Researcher: The target is the RNA polymerase sigma factor 70 region 4 type 2 domain-containing protein from Mycobacteriaceae.

Target sequence: MVPSGGADQVKGALTQLSGRYRAMIYRSYYLGWTTAQIAADLGIDDDTVKGELHDALCALRAGLRSGAAQA

Starting antibody Fv, numbered sequentially along each chain: VH: EVQLVESGGGLVQPGGSLRLSCAASGFTFSSYHMNWVRQAPGKGLEWVGFIYNEDFGGTTEYSTSVKGRFTISRDNSKNTLYLQMNSLRAEDTAVYYCARAEARGRMVFWGQGTLVTVSS VL: DIQMTQSPSSLSASVGDRVTITCRASSSVEFLHWYQQKPGKAPKLLIYDASTLQSGVPSRFSGSGSGTDYTLTISSLQPEDFATYYCQQANIFTSTFGQGTKLEIK

A model of the two together, with the target as the first chain:
Amino acid sequence: MVPSGGADQVKGALTQLSGRYRAMIYRSYYLGWTTAQIAADLGIDDDTVKGELHDALCALRAGLRSGAAQA
Amino acid sequence: EVQLVESGGGLVQPGGSLRLSCAASGFTFSSYHMNWVRQAPGKGLEWVGFIYNEDFGGTTEYSTSVKGRFTISRDNSKNTLYLQMNSLRAEDTAVYYCARAEARGRMVFWGQGTLVTVSS
Amino acid sequence: DIQMTQSPSSLSASVGDRVTITCRASSSVEFLHWYQQKPGKAPKLLIYDASTLQSGVPSRFSGSGSGTDYTLTISSLQPEDFATYYCQQANIFTSTFGQGTKLEIK
Repeated sequence: MVPSGGADQVKGALTQLSGRYRAMIYRSYYLGWTTAQIAADLGIDDDTVKGELHDALCALRAGLRSGAAQA
Repeated sequence: EVQLVESGGGLVQPGGSLRLSCAASGFTFSSYHMNWVRQAPGKGLEWVGFIYNEDFGGTTEYSTSVKGRFTISRDNSKNTLYLQMNSLRAEDTAVYYCARAEARGRMVFWGQGTLVTVSS
Repeated sequence: DIQMTQSPSSLSASVGDRVTITCRASSSVEFLHWYQQKPGKAPKLLIYDASTLQSGVPSRFSGSGSGTDYTLTISSLQPEDFATYYCQQANIFTSTFGQGTKLEIK
């Protein structure tokens, strides 16, 4: 459950993520890659990518809420 | 070929509930996020929400207009997307479309829609 | 939510005319897409990422813009372009459509 936000708010939340989480979200949402493609690219197994994408999204959502409350 | 077929629309009273289904075929359903979009008669498109693919544990996002009343779910073993609508209001009257989510929020493949009418 | 306002709400034009439809966002948009919808049909994607033409869409359609202001242009209007046009903003969490522009051909 996140507030609606513009591009700057989303960018802000993305920059607060770990590099690994940001790389996974970028490949998934922005590039449209499957978890298998991400797994092959990052050299990790597919199930690990699935778990970490979920965690990365949760972290991103939390960052967006924090940014909205501070603004 | 990619096909999406909505069903479950009908007449329901205000305050009632209804569950819509979207049957998917022609692609690996579990690999795609899915959207619900609605259109009130004679009005514009309104994004309802979406559900991430299985890789995100079925995480969902909703427009503020439906949050808390609607629940999106999916059953990847049945290639089916669902929209559970509770506490229905007259303004929820619309044709409801499911659409496959593409990169960056594009929606290339849409179903034909199913009509929900909320009226006393 | 980001609000998307289209201008004009409706428009009449002749075959061969150049038509421009604008979409203005309440805050900066990450991704902007354009759709065409004919009566009784689901929307059809025309332009994605502001300016990239979707496969199978005629080259008379083009898009431009960034930030909060975006345009869809039809360079030489054809009879089959009678439709309602929608812009859509998208980011990883939400999407919003404009209210639509109804294009009628004289």

All structures and binding effects here are computed predictions, not experimental findings.

The starting design has no reliable pose to show contacts. With tyrosine in place of light-chain Glu30, in CDR-L1, would binding suffer?

Modeller: Yes, predicted binding suffers. The pose stays uncertain, so the contacts offer no explanation. The starting design remains the template.

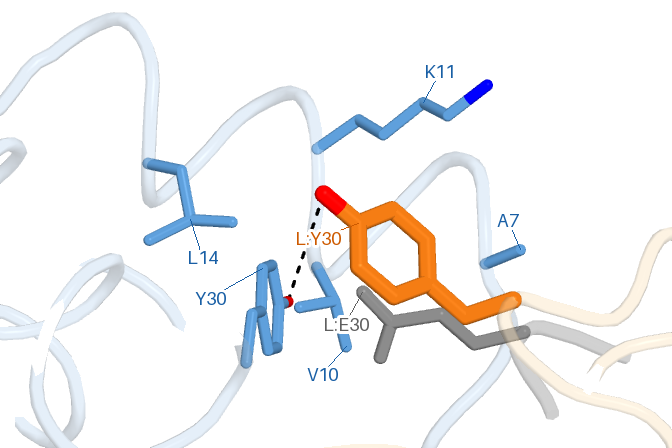
Tyrosine replaces light-chain Glu30 near target Val10 and Tyr30, with the old side chain gray, the new one orange and target residues blue. Dashes in these pictures mark polar contacts in a single prediction; the text counts only contacts that most of the models share.

Researcher: Consider methionine in place of heavy-chain Thr59, in CDR-H2, whose contacts are also unknown. Does it raise, lower or preserve binding?

Modeller: It raises predicted binding. A pose emerges with methionine against target His54, Leu57, Cys58 and Arg61. Its long, nonpolar side chain probably covers this helical surface better than threonine can. This mutant becomes the template.

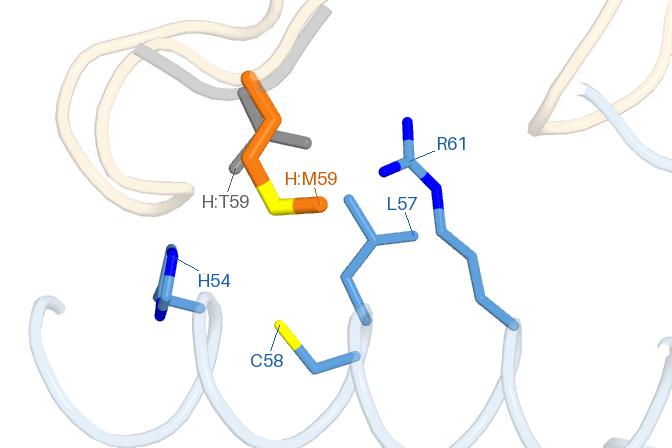
Methionine replaces heavy-chain Thr59, with target His54, Leu57, Cys58 and Arg61.

Researcher: Light-chain Ile92, in CDR-L3, rests against target Ile25, Tyr29, Leu57 and Leu60, and makes a backbone hydrogen bond to that tyrosine. Tighter or looser with histidine in its place?

Modeller: Much looser in the model, with no dependable pose. A polar ring probably suits this hydrophobic patch poorly. Isoleucine stays.

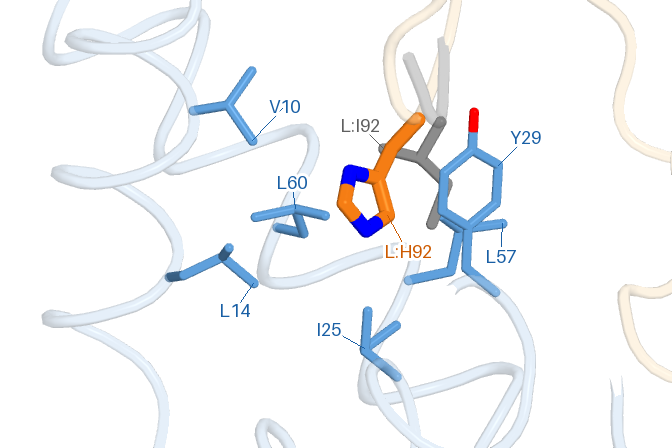
Histidine replaces light-chain Ile92, with target Ile25, Tyr29, Leu57 and Leu60.

Researcher: Is valine in place of that Ile92, plus lysine in place of heavy-chain Tyr52, an upgrade? The tyrosine, in CDR-H2, touches target Leu57.

Modeller: No, a predicted downgrade, again without a reliable pose. Valine may fill less space, and lysine may put charge against a leucine, but their effects can't be separated. Neither is kept.

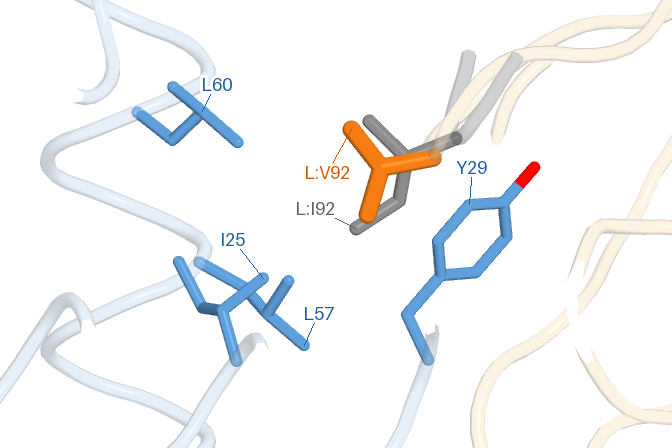
Valine replaces light-chain Ile92, with target Ile25, Tyr29, Leu57 and Leu60.

Researcher: Take phenylalanine in place of heavy-chain Tyr52, and leucine in place of heavy-chain Asn53, which has no consistent contact. Would binding suffer?

Modeller: No, it is predicted to improve. The pose shifts: phenylalanine meets target Leu53, His54 and Leu57, and leucine lies against target Lys50. Heavy-chain Glu54 loses its salt bridge to that lysine, while light-chain Glu30 reaches target Val10. Added nonpolar packing may explain the gain, though neither edit can be credited alone. Both enter the template.

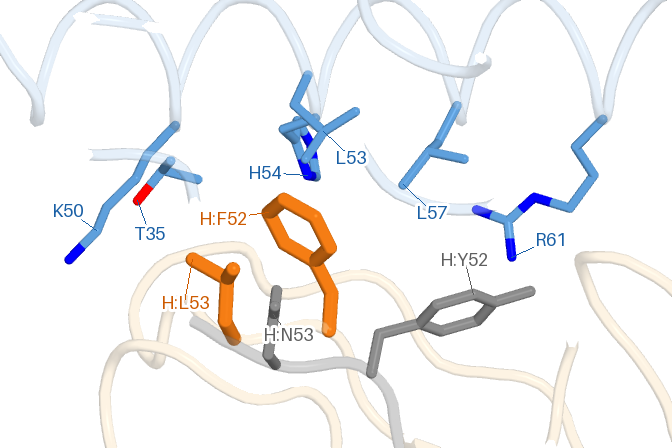
Phenylalanine and leucine replace heavy-chain Tyr52 and Asn53, with target Lys50, Leu53, His54 and Leu57.

Researcher: Consider threonine in place of light-chain Ile92, which now packs against target Tyr29, Leu57 and Leu60. What happens to binding?

Modeller: It falls sharply in the prediction. Threonine still touches target Tyr29 and Leu60, but loses Leu57 and the backbone hydrogen bond to Tyr29. It is probably too small and polar, and isn't kept.

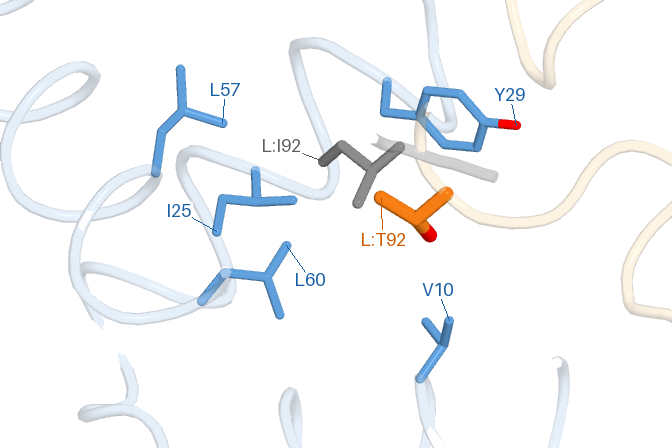
Threonine replaces light-chain Ile92, with target Tyr29, Leu57 and Leu60.

Researcher: Heavy-chain Glu54, in CDR-H2, lies against target Lys50. Tighter or looser with lysine in its place?

Modeller: Tighter, as modelled, although the new lysine makes no steady contact. Heavy-chain Met59 gains a backbone hydrogen bond to target His54, and light-chain Asn91 bonds to the backbone of target Gly5. The benefit may therefore be indirect. This mutant is the new template.

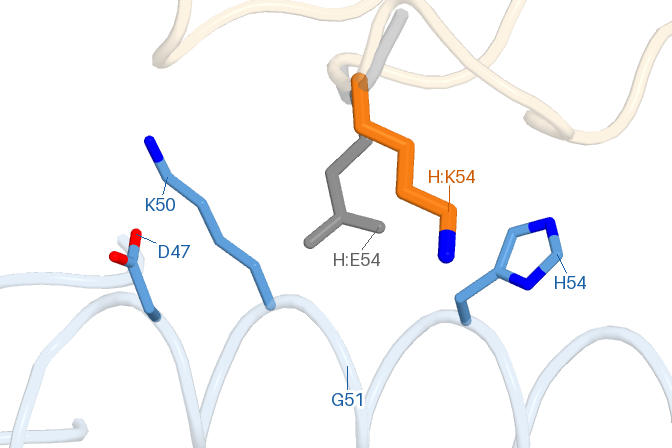
Lysine replaces heavy-chain Glu54, with target Asp47, Lys50 and His54.

Researcher: Is lysine in place of heavy-chain Ser31 an upgrade? That CDR-H1 serine only grazes target Lys50.

Modeller: No, a large predicted downgrade. The lysine finds no lasting partner. Heavy-chain Asp55 gains a salt bridge to target Lys50, but heavy-chain Ser30 loses its backbone hydrogen bond there, and heavy-chain Phe52 leaves target Leu53 and His54. Bulk or charge repulsion may displace the loops. Serine stays.

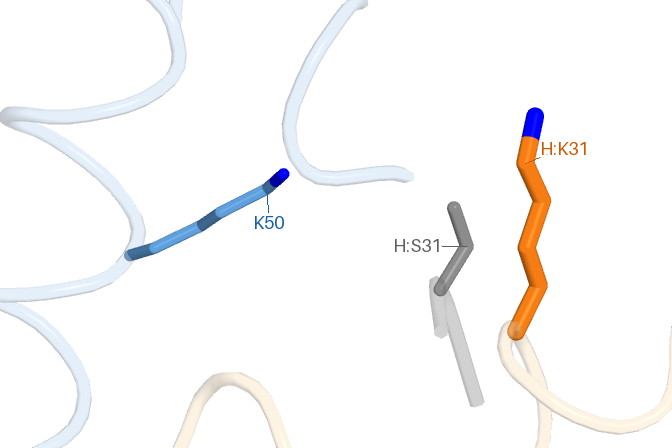
Lysine replaces heavy-chain Ser31, with target Lys50.

Researcher: Light-chain Ser27, in CDR-L1, brushes target Gly6. With leucine in its place, would binding suffer?

Modeller: No, predicted binding holds about steady. Leucine only skims target Ser4 and Gly6, probably burying too little surface to matter. The template is unchanged.

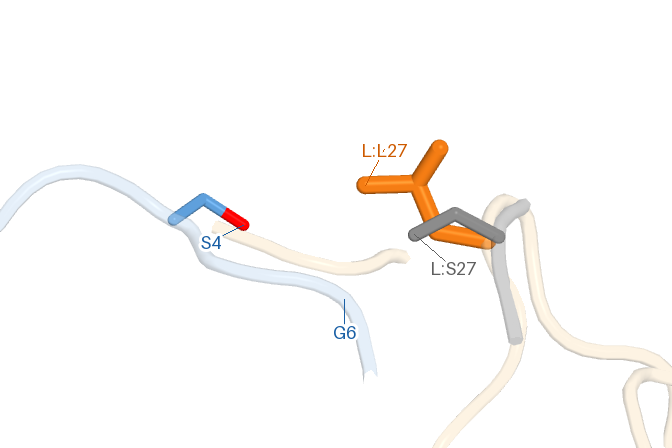
Leucine replaces light-chain Ser27, with target Ser4 and Gly6.

Researcher: Consider glutamate in place of heavy-chain Gly105, in CDR-H3, which has only slight contact with target Tyr29. Does it raise, lower or preserve binding?

Modeller: It lowers computed binding greatly. Glutamate packs against that tyrosine, but heavy-chain Phe52 and Gly57 lose contact with target His54. A charged side chain may crowd this spot and tilt the antibody. Glycine stays.

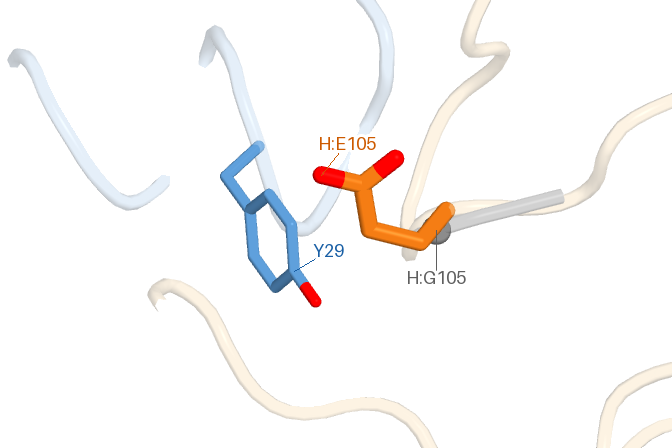
Glutamate replaces heavy-chain Gly105, with target Tyr29.

Researcher: Light-chain Glu30 touches target Ala7, Val10 and Tyr30, hydrogen-bonding to the last. Light-chain Phe31 lies against target Tyr29 and Tyr30. Tighter or looser with asparagine in place of Glu30 and tyrosine in place of Phe31?

Modeller: Far looser, by prediction. The new tyrosine keeps the ring contacts, but asparagine retains only target Ala7. It may be too short, though the added hydroxyl next door could also contribute. Neither is kept.

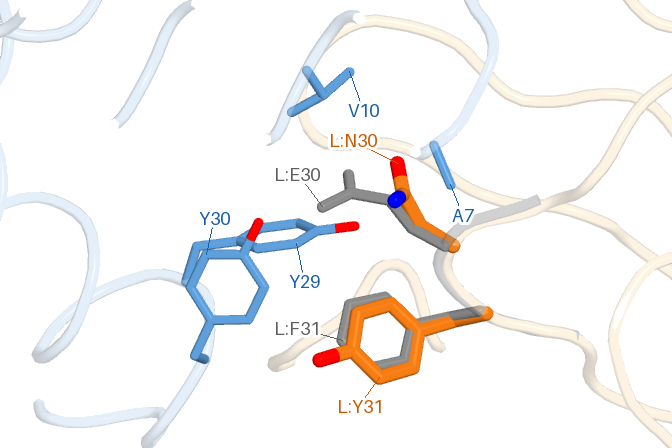
Asparagine and tyrosine replace light-chain Glu30 and Phe31, with target Ala7, Val10, Tyr29 and Tyr30.

Researcher: Heavy-chain Met59 covers target Leu57, Cys58 and Arg61 and bonds to His54. Light-chain Asn91, in CDR-L3, touches target Val10 and bonds to Gly5 and Tyr29. Is glutamate in place of Met59, with glutamine in place of Asn91, an upgrade?

Modeller: No, a modelled downgrade. Glutamate forms a salt bridge with target Arg61 but loses His54 and Leu57. Glutamine keeps the backbone bond to target Tyr29 but trades Gly5 and Val10 for Gly6. The salt bridge apparently can't offset the combined losses, so the template stands.

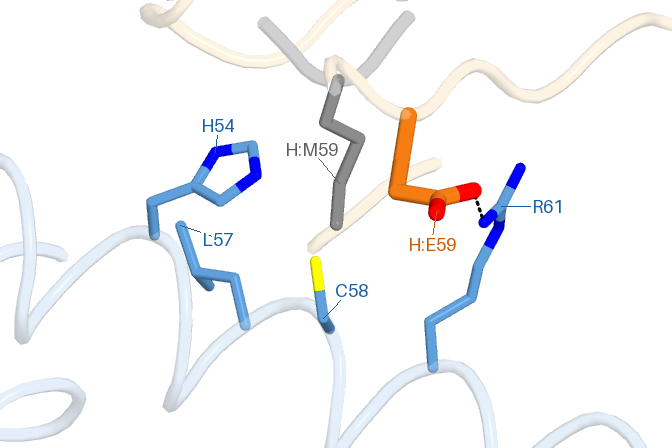
Glutamate replaces heavy-chain Met59 and glutamine replaces light-chain Asn91, with target His54, Leu57, Cys58 and Arg61.

Researcher: With tryptophan in place of light-chain Ile92, still against target Tyr29, Leu57 and Leu60, would binding suffer?

Modeller: Yes, severely in the prediction, and no credible pose remains. Tryptophan is probably too bulky, which suggests shape matters here alongside hydrophobicity. Isoleucine stays.

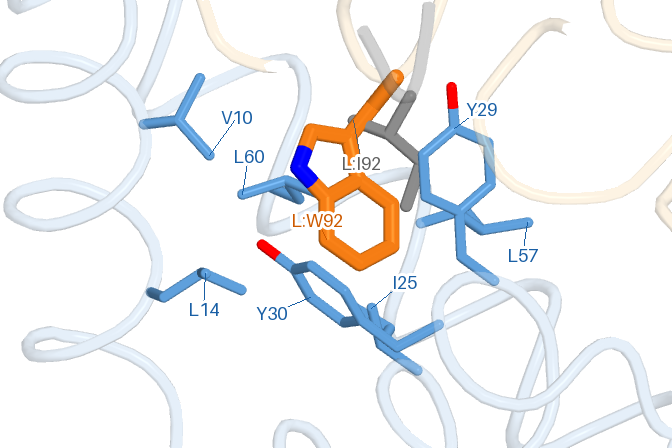
Tryptophan replaces light-chain Ile92, with target Tyr29, Leu57 and Leu60.

Researcher: Consider glutamine in place of light-chain Glu30, which contacts target Ala7, Val10 and Tyr30. What does that do to binding?

Modeller: It roughly preserves predicted binding. Glutamine still touches target Ala7 and Val10 and hydrogen-bonds to Tyr30, so reach and polarity seem to matter more than charge. The template keeps glutamate.

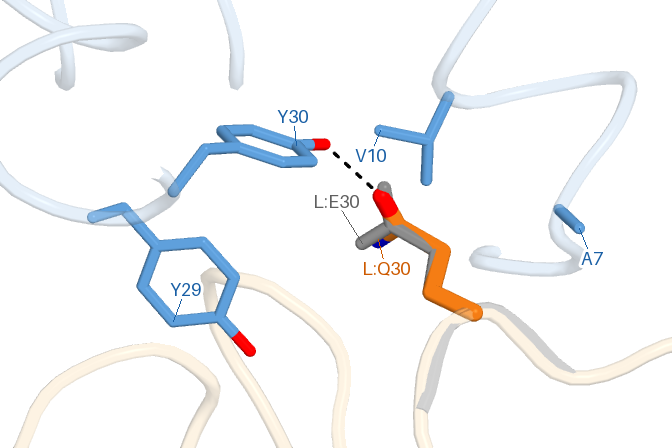
Glutamine replaces light-chain Glu30, with target Ala7, Val10, Tyr29 and Tyr30.

Researcher: Heavy-chain Gly57, in CDR-H2, makes a backbone hydrogen bond to target His54. Tighter or looser with serine in its place, plus tyrosine in place of light-chain Phe31, against target Tyr29 and Tyr30?

Modeller: Looser, the model predicts. Tyrosine keeps those contacts, but serine loses the hydrogen bond, and heavy-chain Phe52 slips off target Leu53 and His54. The loop may need glycine's flexibility, although the tyrosine could share the blame. Neither is kept.

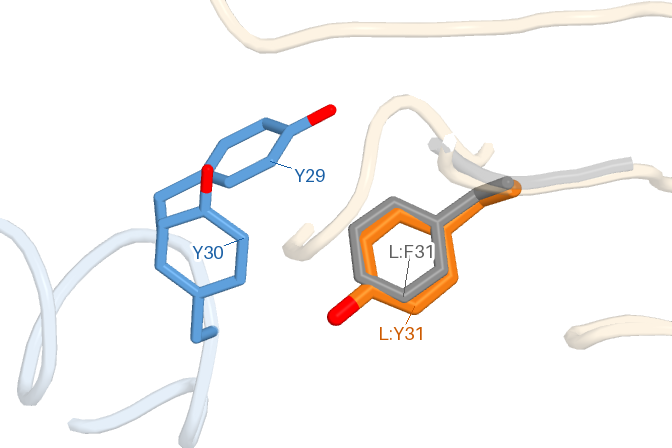
Tyrosine replaces light-chain Phe31, with target Tyr29 and Tyr30.

Researcher: Which design is best overall?

Modeller: The template with heavy-chain Phe52, Leu53, Lys54 and Met59. It has a confident pose and far better predicted binding than the start.

Its sequence: VH: EVQLVESGGGLVQPGGSLRLSCAASGFTFSSYHMNWVRQAPGKGLEWVGFIFLKDFGGMTEYSTSVKGRFTISRDNSKNTLYLQMNSLRAEDTAVYYCARAEARGRMVFWGQGTLVTVSS VL: DIQMTQSPSSLSASVGDRVTITCRASSSVEFLHWYQQKPGKAPKLLIYDASTLQSGVPSRFSGSGSGTDYTLTISSLQPEDFATYYCQQANIFTSTFGQGTKLEIK

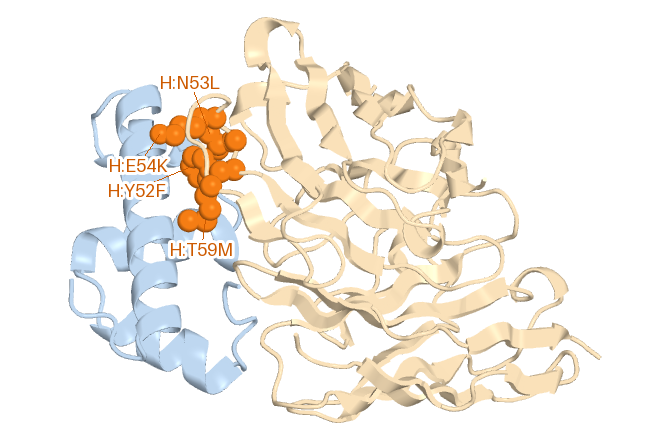
The final complex, with the target pale blue, the antibody pale orange and changed side chains as orange spheres.

Researcher: What does this target want from a binder?

Modeller: The predictions favor nonpolar side chains along the target helix from Lys50 to Leu64, supplied by heavy-chain Phe52, Leu53 and Met59 and light-chain Phe93. They also favor isoleucine at light-chain 92, against target Tyr29, Leu57 and Leu60. Light-chain Phe31 and heavy-chain Arg104 cover target Tyr30, which hydrogen-bonds to either glutamate or glutamine at light-chain 30. Heavy-chain Glu61 pairs with target Arg61.

They favor keeping heavy-chain 31 and 105 small and uncharged, lysine over glutamate at heavy-chain 54 and, less certainly, glycine at heavy-chain 57 and asparagine at light-chain 91. They disfavor polar or oversized residues at light-chain 92, and salt bridges gained at the expense of packing.